# Designing a minibinder against Autophagy-related protein 101

An exposed isoleucine marked the site on Autophagy-related protein 101, where the N-terminal loop and first two helices of a 91-residue minibinder converged. All structures and shifts in binding described here were computed, and none was checked by experiment.

Target sequence: MAIQRNAPLIHWNFFLALEDDLDRLSRFIDLSGNNDTYSIEIARLLLSASSEVDIVLKQLCKQIDSSSSASSIGGYFDVVSIRIPDFFTFQVTIPRHELTLTPWIDWIARETPPLWWSDHNKVKHTRHQNFSRANLKNCLNALAGLYISVLYLHRPEAEAGRLLGLPKLFNVSDAHFGGTQMGRFGNSFKYKF

Starting binder sequence: QRPLRLFAGVGPRQALQLAALALRNAYERERRARREGEGRARRARRRYLRVARRVLKVAAVSFSIEEVVRLAHETSPGALSEERARRLLNS

Backbone model:
């Protein structure tokens, strides 16, 4: 499968679309204080974000090591931990809701996938028995996990302020914020890694 | 092994706080796994103990066992006892 040069940043656009859906959801359910709330829409966001994370991490692993055949969360950890140790402690925020998220922190124990990843798999495969695992806490972490993954996949564009479109909810912690770029084609954040 | 590099770029207090979050999640998994069967419970306990050891290793540079246990308790009551912390450091 070939990746187009100068093609639209489809994973960034996918993240922005899901994040917009989360912002719409926040008009009905406060994002803080409702961790256990679950719904069909929360399940859709959780599963979509988690599926996209898998696709993005496969590509990120290939960027790190072109011979990589990693296809599982443990395999992704093995590749990422060598070259991007800061991946696991990367924090994002949702300032308007006073939330701070560290979605990859569980990976500090090599064989421990993030809780939201494990729960999404149970939702995906046996949703009738596991619908309550499609909760807001897992959804927020999955979207945060996707945000971080896409930032690393497109690291040069992120550093240069070329990921067009400001997220409505998500920002990065101060350690990773490099400023805002104002431009003819819209605004963007600059990121530090 | 590269455990210390996983916290590069953060101060020791922040590193401990982040590691305590991972411990909370592992503890929650262990508690849930007790209701799911003996095999799952044993696997979750091994993972929990691995995370607890990493938390202690992160902390050993800058904090006493008592401080680590206090923060772990504030983050998730019951997640790490002083007795368990001392046993993990001796193993």
């Amino acid at each position: 499968m070939a990746i187009q040069r100068n093609a639209p940043l489809i994973h960034w656009n996918f993240f922005l679309a899901l994040e917009d859906d989360l912002d719409r959801l926040s008009r009905f359910i406060d994002l803080s204080g409702n961790n256990d709330t679950y719904s069909i829409e929360i399940a859709r966001l959780l599963l979509s974000a988690s599926s996209e994370v898998d696709i993005v991490l496969k590509q990120l692993c290939k960027q790190i090591d072109s011979s990589s055949s990693a296809s599982s969360i443990g395999g992704y950890f093995d590749v990422v931990s060598i070259r991007i140790p800061d991946f696991f402690t990367f924090q994002v925020t949702i300032p308007r809701h006073e939330l701070t998220l560290t979605p990859w922190i569980d990976w500090i124990a090599r064989e421990t996938p993030p809780l939201w990843w494990s729960d999404h798999n149970k939702v995906k495969h046996t949703r009738h028995q596991n619908f309550s695992r499609a909760n807001l806490k897992n959804c927020l972490n999955a979207l945060a996990g996707l945000y971080i993954s896409v930032l690393y996949l497109h690291r040069p564009e992120a550093e240069a302020g070329r990921l067009l479109g400001l997220p409505k909810l998500f920002n990065v912690s101060d350690a990773h914020f490099g400023g805002t770029q104002m431009g003819r084609f819209g605004n963007s954040f600059k990121y530090k890694f | 092994q590269r455990p210390l590099r996983l916290f590069a770029g953060v101060g020791p207090r922040q590193a401990l706080q982040l590691a305590a979050l991972a411990l909370r999640n592992a503890y929650e998994r262990e508690r849930r796994a007790r209701r799911e069967g003996e095999g799952r419970a044993r696997r979750a306990r091994r993972r929990y103990l691995r995370v607890a050891r990493r938390v202690l290793k992160v902390a050993a540079v800058s904090f006493s066992i008592e401080e680590v246990v206090r923060l772990a308790h504030e983050t998730s009551p019951g997640a790490l006892s002083e007795e368990r912390a001392r046993r993990l450091l001796n193993s």

That isoleucine, Ile108, formed a largely nonpolar target surface with Phe88, Thr89 and Ile105, covered by the binder's Leu6, Phe7, Leu18 and Ala22. Farther along the binder's first helix, polar side chains met the target's Asp106, Asp119, Arg133 and Lys137. Each variant was made from and compared with the reference, the best design up to that point.

## 1. Leu6→Phe and Gly9→Arg

Together, Leu6→Phe and Gly9→Arg were predicted to improve binding. In the binder's loop, Leu6 had rested on the target's Phe88 and Ile108; the larger aromatic ring kept both and also reached Phe77, Ser81 and Pro85. Gly9 had lacked a steady partner, whereas arginine formed a salt bridge with the target's Asp86. Either gain could have mattered, and both changes entered the reference.

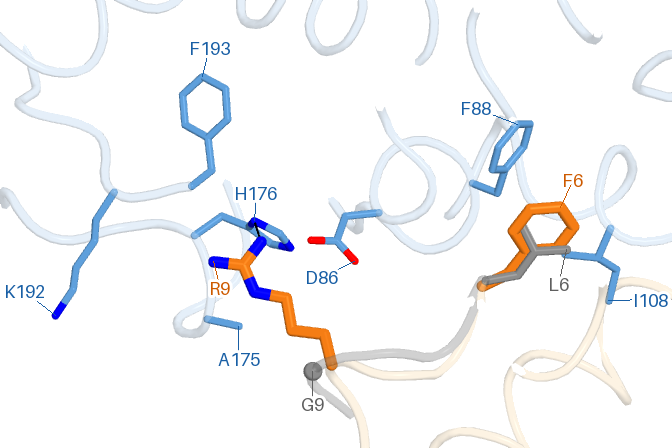
Leu6→Phe and Gly9→Arg, with old side chains in gray, new ones in orange, and target residues including Asp86, Phe88 and Ile108 in blue. In every panel, a dashed line is a polar contact in that particular model; a bond that most other predictions lack is treated as absent in the text.

## 2. Val10→Leu and Arg54→Glu

Computed binding went down sharply with Val10→Leu and Arg54→Glu. Val10, in the loop, had made no lasting contact, while Arg54, in the second helix, had donated a hydrogen bond to the backbone of the target's Ile108. Glutamate cannot donate that bond, but the variant had no reliable bound structure from which to establish a cause. Neither change was kept.

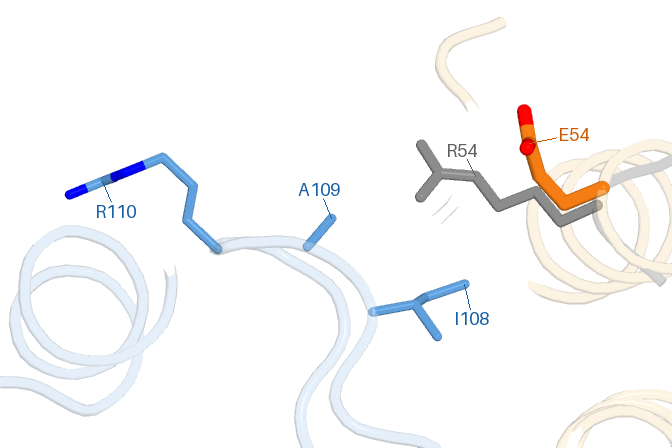
Arg54→Glu beside the target's Ile108, Ala109 and Arg110.

## 3. Glu28→Gly and Glu36→Gln

Glu28→Gly with Glu36→Gln was predicted to destabilize the complex greatly. These first-helix glutamates had formed salt bridges with the target's Lys137 and Arg133, respectively, and without them the binder's placement became uncertain. The lost charges, or glycine's tendency to loosen a helix, may have been responsible. The reference stood.

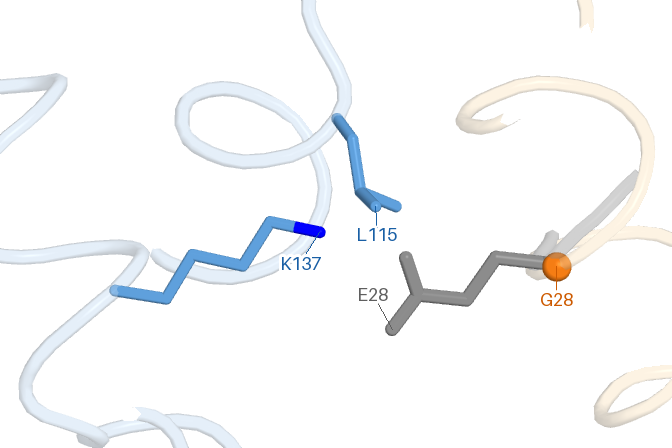
Glu28→Gly, overlaid on the reference pose, near the target's Leu115 and Lys137.

## 4. Arg54→Glu

On its own, Arg54→Glu left computed binding about the same and was not adopted. The hydrogen bond to the target's Ile108 disappeared; elsewhere, binder Arg9 gained packing against target Phe177, and binder Phe6 lost target Phe77. The bond therefore seemed dispensable, and its loss alone could not explain variant 2.

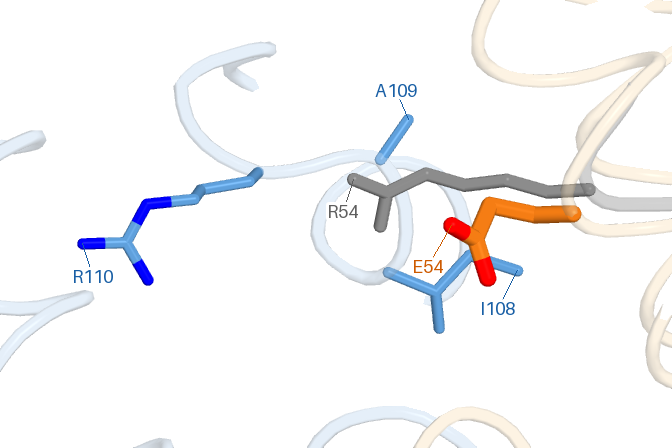
Arg54→Glu with the target segment from Ile108 to Arg110.

## 5. Phe6→Leu and Arg45→Tyr

With Phe6→Leu and Arg45→Tyr, the design was much less likely to bind, by the model. Phe6 had nestled among the target's Phe77, Ser81, Pro85, Phe88 and Ile108, whereas Arg45, in the second helix, had no regular target partner. Losing the ring was the likelier cause, although the changes were not separated and no dependable pose emerged. Both were discarded.

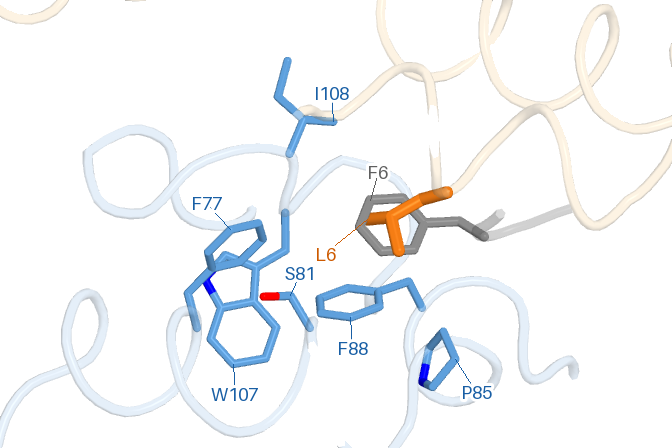
Phe6→Leu among the target's Phe77, Pro85, Phe88 and Ile108.

## 6. Arg42→Glu

Arg42→Glu was predicted to leave binding essentially unchanged. Neither side chain engaged the target steadily from this second-helix position, which probably explained why reversing the charge was tolerated. The binder's Phe7 picked up a contact with the target's Ile105, without evident benefit, and the reference was retained.

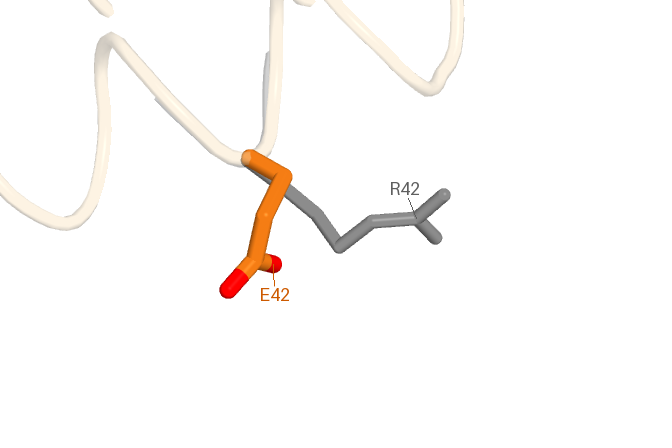
Arg42→Glu, with no target residue near enough to be drawn.

## 7. Arg2→Glu and Asn25→Met

Arg2→Glu and Asn25→Met were predicted to weaken binding severely. Arg2, in the loop, had only grazed the target's Arg110, but Asn25, in the first helix, had lain against the target's Asp106 and hydrogen-bonded to it. Methionine offers a carboxylate no such donor, which may be why the binder could not be placed with confidence. The variant was dropped.

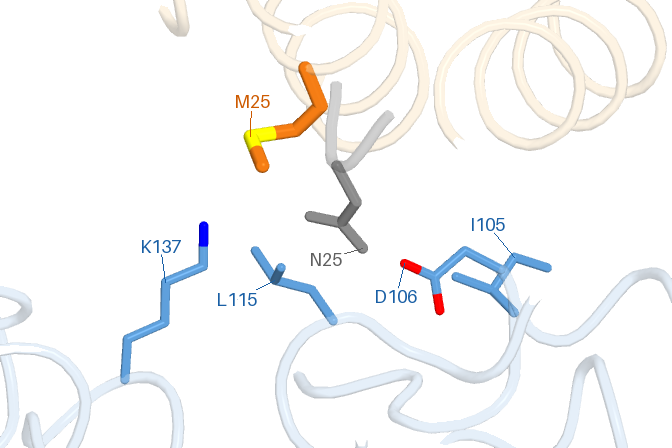
Asn25→Met near the target's Ile105, Asp106 and Leu115.

## 8. Arg5→Asn and Arg9→Leu

The loop changes Arg5→Asn and Arg9→Leu sent computed binding far down. Arg5 had hydrogen-bonded to the backbone of the target's Ser81, and Arg9 had paired with its Asp86; neither shorter replacement held a contact. Binder Phe6 also lost target Phe77 and Ser81, and binder Leu18 lost target Gln91. This suggested that one or both arginines helped seat the loop, and both stayed in the reference.

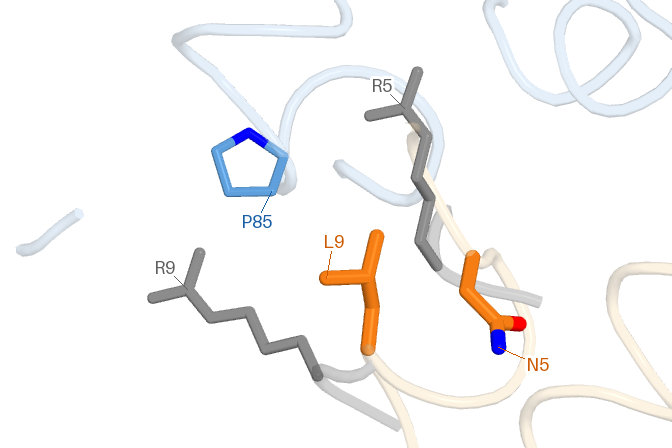
Arg5→Asn and Arg9→Leu near the target's Pro85, with the old binder overlaid on the new pose.

## 9. Arg2→Asp and Asn25→Gln

Combining Arg2→Asp with Asn25→Gln was predicted to impair binding greatly, and the pair was rejected. No credible bound arrangement was found. Glutamine retains the amide with which Asn25 had met the target's Asp106, so its extra length may have spoiled the fit. As in variant 7, however, an acidic residue at binder position 2 offered a competing explanation.

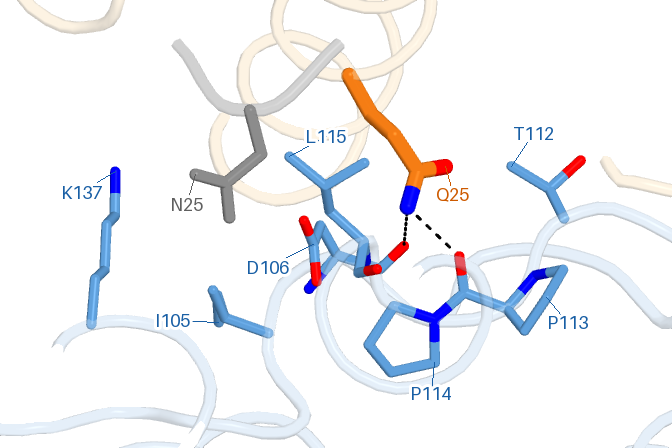
Asn25→Gln beside the target's Ile105, Asp106 and Pro113.

## 10. Glu28→Arg and Arg29→Leu

By the model, Glu28→Arg and Arg29→Leu made the design far less likely to bind. In the first helix, Glu28 had paired with the target's Lys137, while Arg29 had lain against its Leu115 and hydrogen-bonded to the backbone of Pro113 and Pro114. The new pose was uncertain, but arginine could repel the lysine, and a leucine side chain cannot form those bonds. Neither change was carried forward.

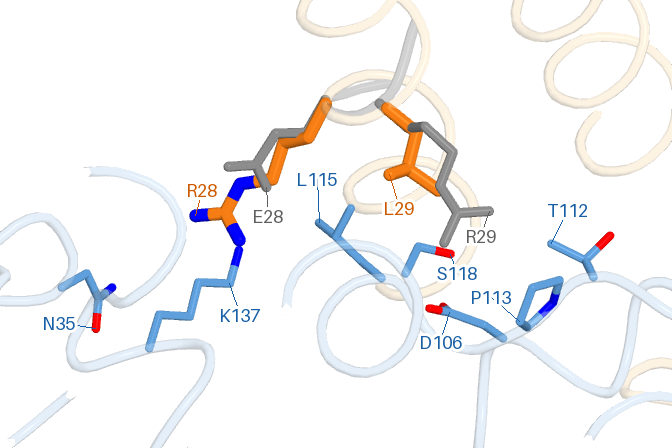
Glu28→Arg and Arg29→Leu, overlaid on the reference pose, near the target's Pro113, Leu115 and Lys137.

## 11. Arg9→Ser and Asn25→Phe

A large destabilization of the complex was predicted for Arg9→Ser with Asn25→Phe. The original residues had engaged the target's Asp86 and Asp106, respectively. Serine lacks arginine's charge and reach, and phenylalanine is bulky and nonpolar, so both aspartates plausibly lost their partners. The variant yielded no trustworthy structure and was set aside.

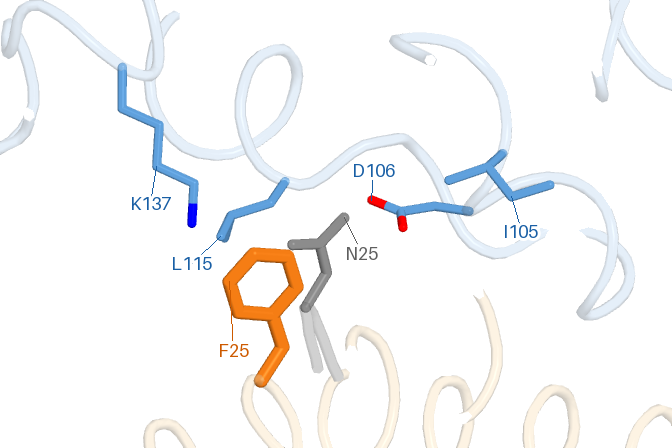
Asn25→Phe, overlaid on the reference pose, beside the target's Ile105 and Asp106.

## 12. Arg2→Glu and Arg29→Pro

Computed binding fell steeply after Arg2→Glu and Arg29→Pro, and the binder's position was left unresolved. Proline removed the side chain that had reached the target's Pro113, Pro114 and Leu115, and probably distorted the first helix too. The charge reversal at binder position 2 may also have contributed. The reference was unchanged.

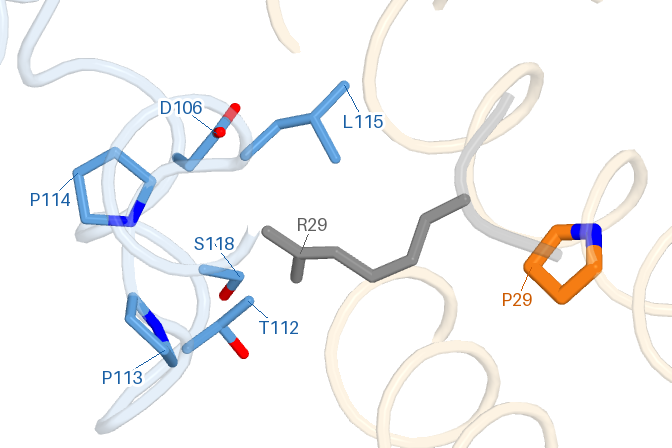
Arg29→Pro, overlaid on the reference pose, near the target's Pro113, Pro114 and Leu115.

## 13. Val10→Leu and Arg84→Glu

Val10→Leu and Arg84→Glu were predicted to strengthen binding, and this variant became the reference. The longer leucine reached the target's Thr89, while binder position 84, in the fourth helix, had no steady contact before or after. Binder Leu21 and Val51 now met target Ile105 and Ala109, respectively; binder Ala22 left Ile105 and Ile108, and binder Leu18 left target Gln91.

The added packing was a plausible cause, though neither change was isolated. Since Val10→Leu was accommodated here and Arg54→Glu in variant 4, the contacts left variant 2 unexplained.

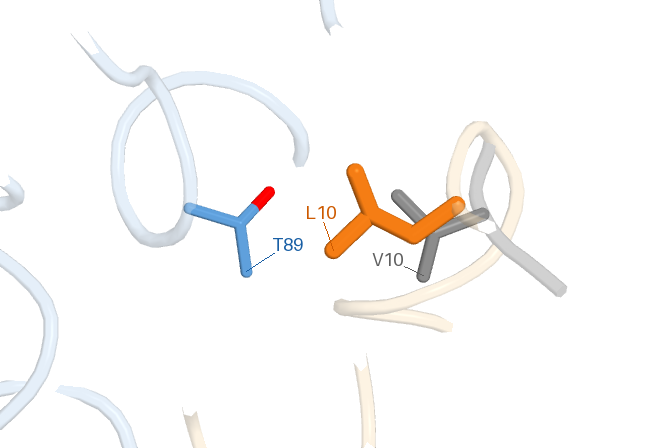
Val10→Leu next to the target's Thr89.

## 14. Leu4→Pro

The single change Leu4→Pro was predicted to stabilize the complex. Leu4 had made no persistent contact, whereas proline settled against the target's Ser81, and binder Arg9 gained a hydrogen bond to the backbone of target Phe193. Binder Val51 lost target Ala109, but binder Arg54 no longer lay near the like-charged target Arg110. Proline restricts the backbone and may have held the loop in a shape suited to the site. It joined the reference.

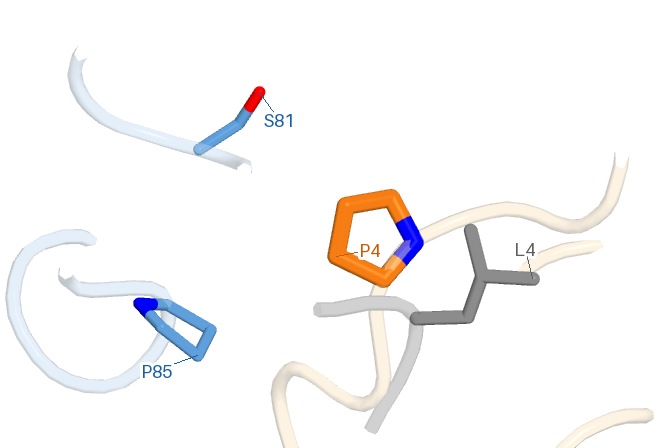
Leu4→Pro beside the target's Ser81 and Pro85.

## 15. Val51→Ala and Arg54→Glu

Computed binding held roughly level with Val51→Ala and Arg54→Glu. Both second-helix residues had rested on the target's Glu111, Arg54 also forming a salt bridge. Alanine merely brushed the target's Ala109 and Thr112, glutamate lay against its Ala109 and Arg110, and binder Ala22 regained target Ile108. With opposite charges side by side, this target loop may accept either charge at binder position 54. The reference was kept.

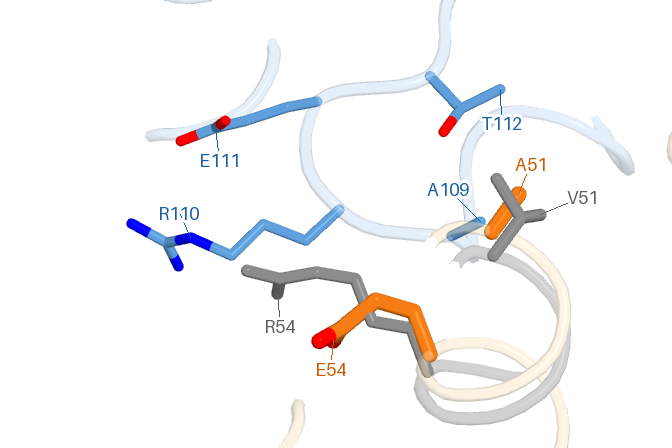
Val51→Ala and Arg54→Glu with the target's Ala109, Arg110, Glu111 and Thr112.

## 16. Val55→Ile and Leu56→Gln

Val55→Ile and Leu56→Gln were predicted to impair binding severely and were not retained. Val55, in the second helix, had skimmed the target's Ile108 and Ala109, whereas isoleucine pressed against its Ile105. Position 56 had no steady target partner in either form. Binder Glu28 gained target Leu115, but binder Arg9 and Arg29 lost their hydrogen bonds to target Phe193 and Ser118. Added bulk may have displaced the binder, or the polar glutamine may have disturbed its fold.

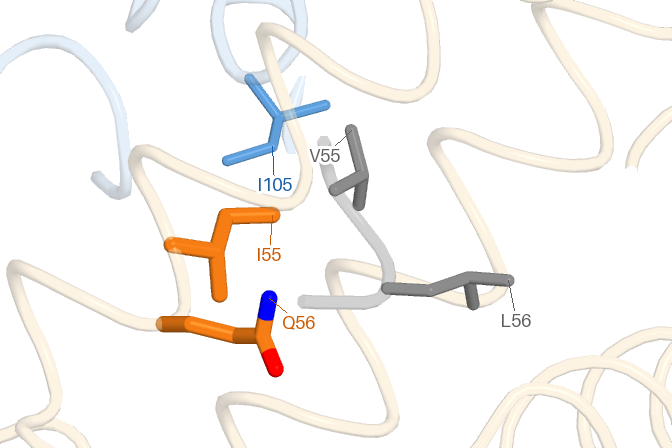
Val55→Ile and Leu56→Gln near the target's Ile105, with the old binder overlaid on the new pose.

## 17. Arg29→Met and Arg54→Ile

Much weaker binding was predicted for Arg29→Met with Arg54→Ile. Arg29 had engaged the target's Pro113, Leu115 and Ser118, and Arg54 its Ala109 and Glu111; neither nonpolar replacement kept a stable contact. The binder shifted, losing hydrogen bonds to target Phe193 and Gln91 and the packing of its Asn25 against target Asp106. Because position 54 had tolerated glutamate in variants 4 and 15, losing Arg29 seemed the likelier cause. The variant was rejected.

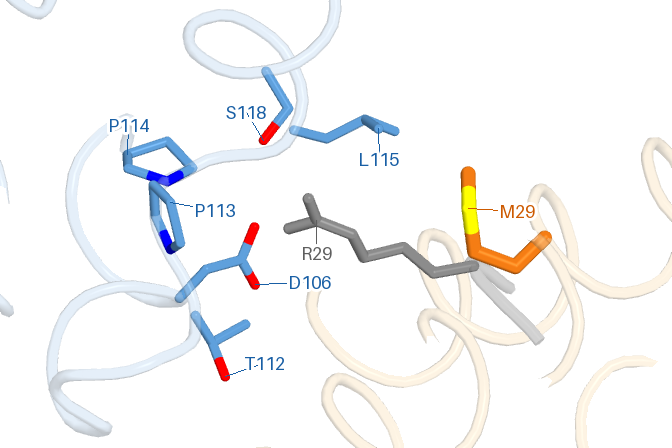
Arg29→Met near the target's Pro113, Leu115 and Ser118.

## The final design and what the predictions favored

Variant 14 was the best design overall. It carried Leu4→Pro, Leu6→Phe, Gly9→Arg, Val10→Leu and Arg84→Glu, and was predicted to bind far better than the start.

Final binder sequence: QRPPRFFARLGPRQALQLAALALRNAYERERRARREGEGRARRARRRYLRVARRVLKVAAVSFSIEEVVRLAHETSPGALSEEEARRLLNS

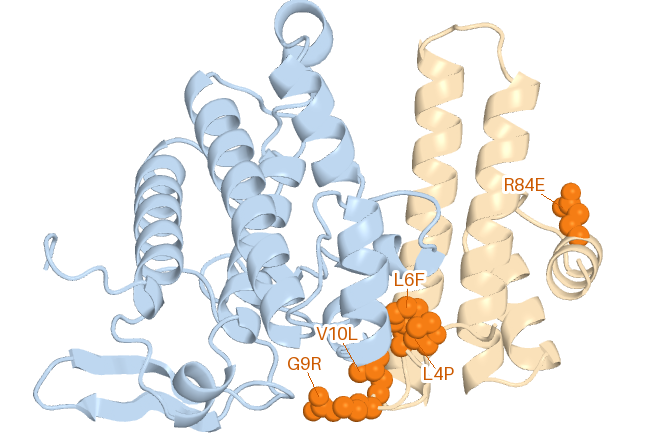
The final complex, with the target in pale blue, the binder in pale orange and side chains that differ from the start as orange spheres.

The predictions favored a binder loop fitted closely to the target: proline at position 4 against Ser81, an aromatic ring at 6 among Phe77, Pro85, Phe88 and Ile108, arginine at 9 for Asp86, and leucine at 10 on Thr89. Of these, only the proline was tested alone.

Along the first helix, the favored design placed Leu18 and Leu21 on the target's Ile105, then turned polar. Binder Asn25 offered a compact hydrogen-bond donor to target Asp106, and binder Arg29 a long one to the target's Pro113 backbone and Ser118. Binder Arg32 and Glu36 complemented the charges of target Asp119 and Arg133.

The predictions argued against replacing the binder's Phe6, Arg9, Asn25 or Arg29, removing the first helix's acidic residues at 28 and 36, or putting glycine or proline into that helix, although all this evidence came from paired changes. Binder positions 42 and 54 appeared more permissive, each accepting a lone charge reversal with little change in computed binding.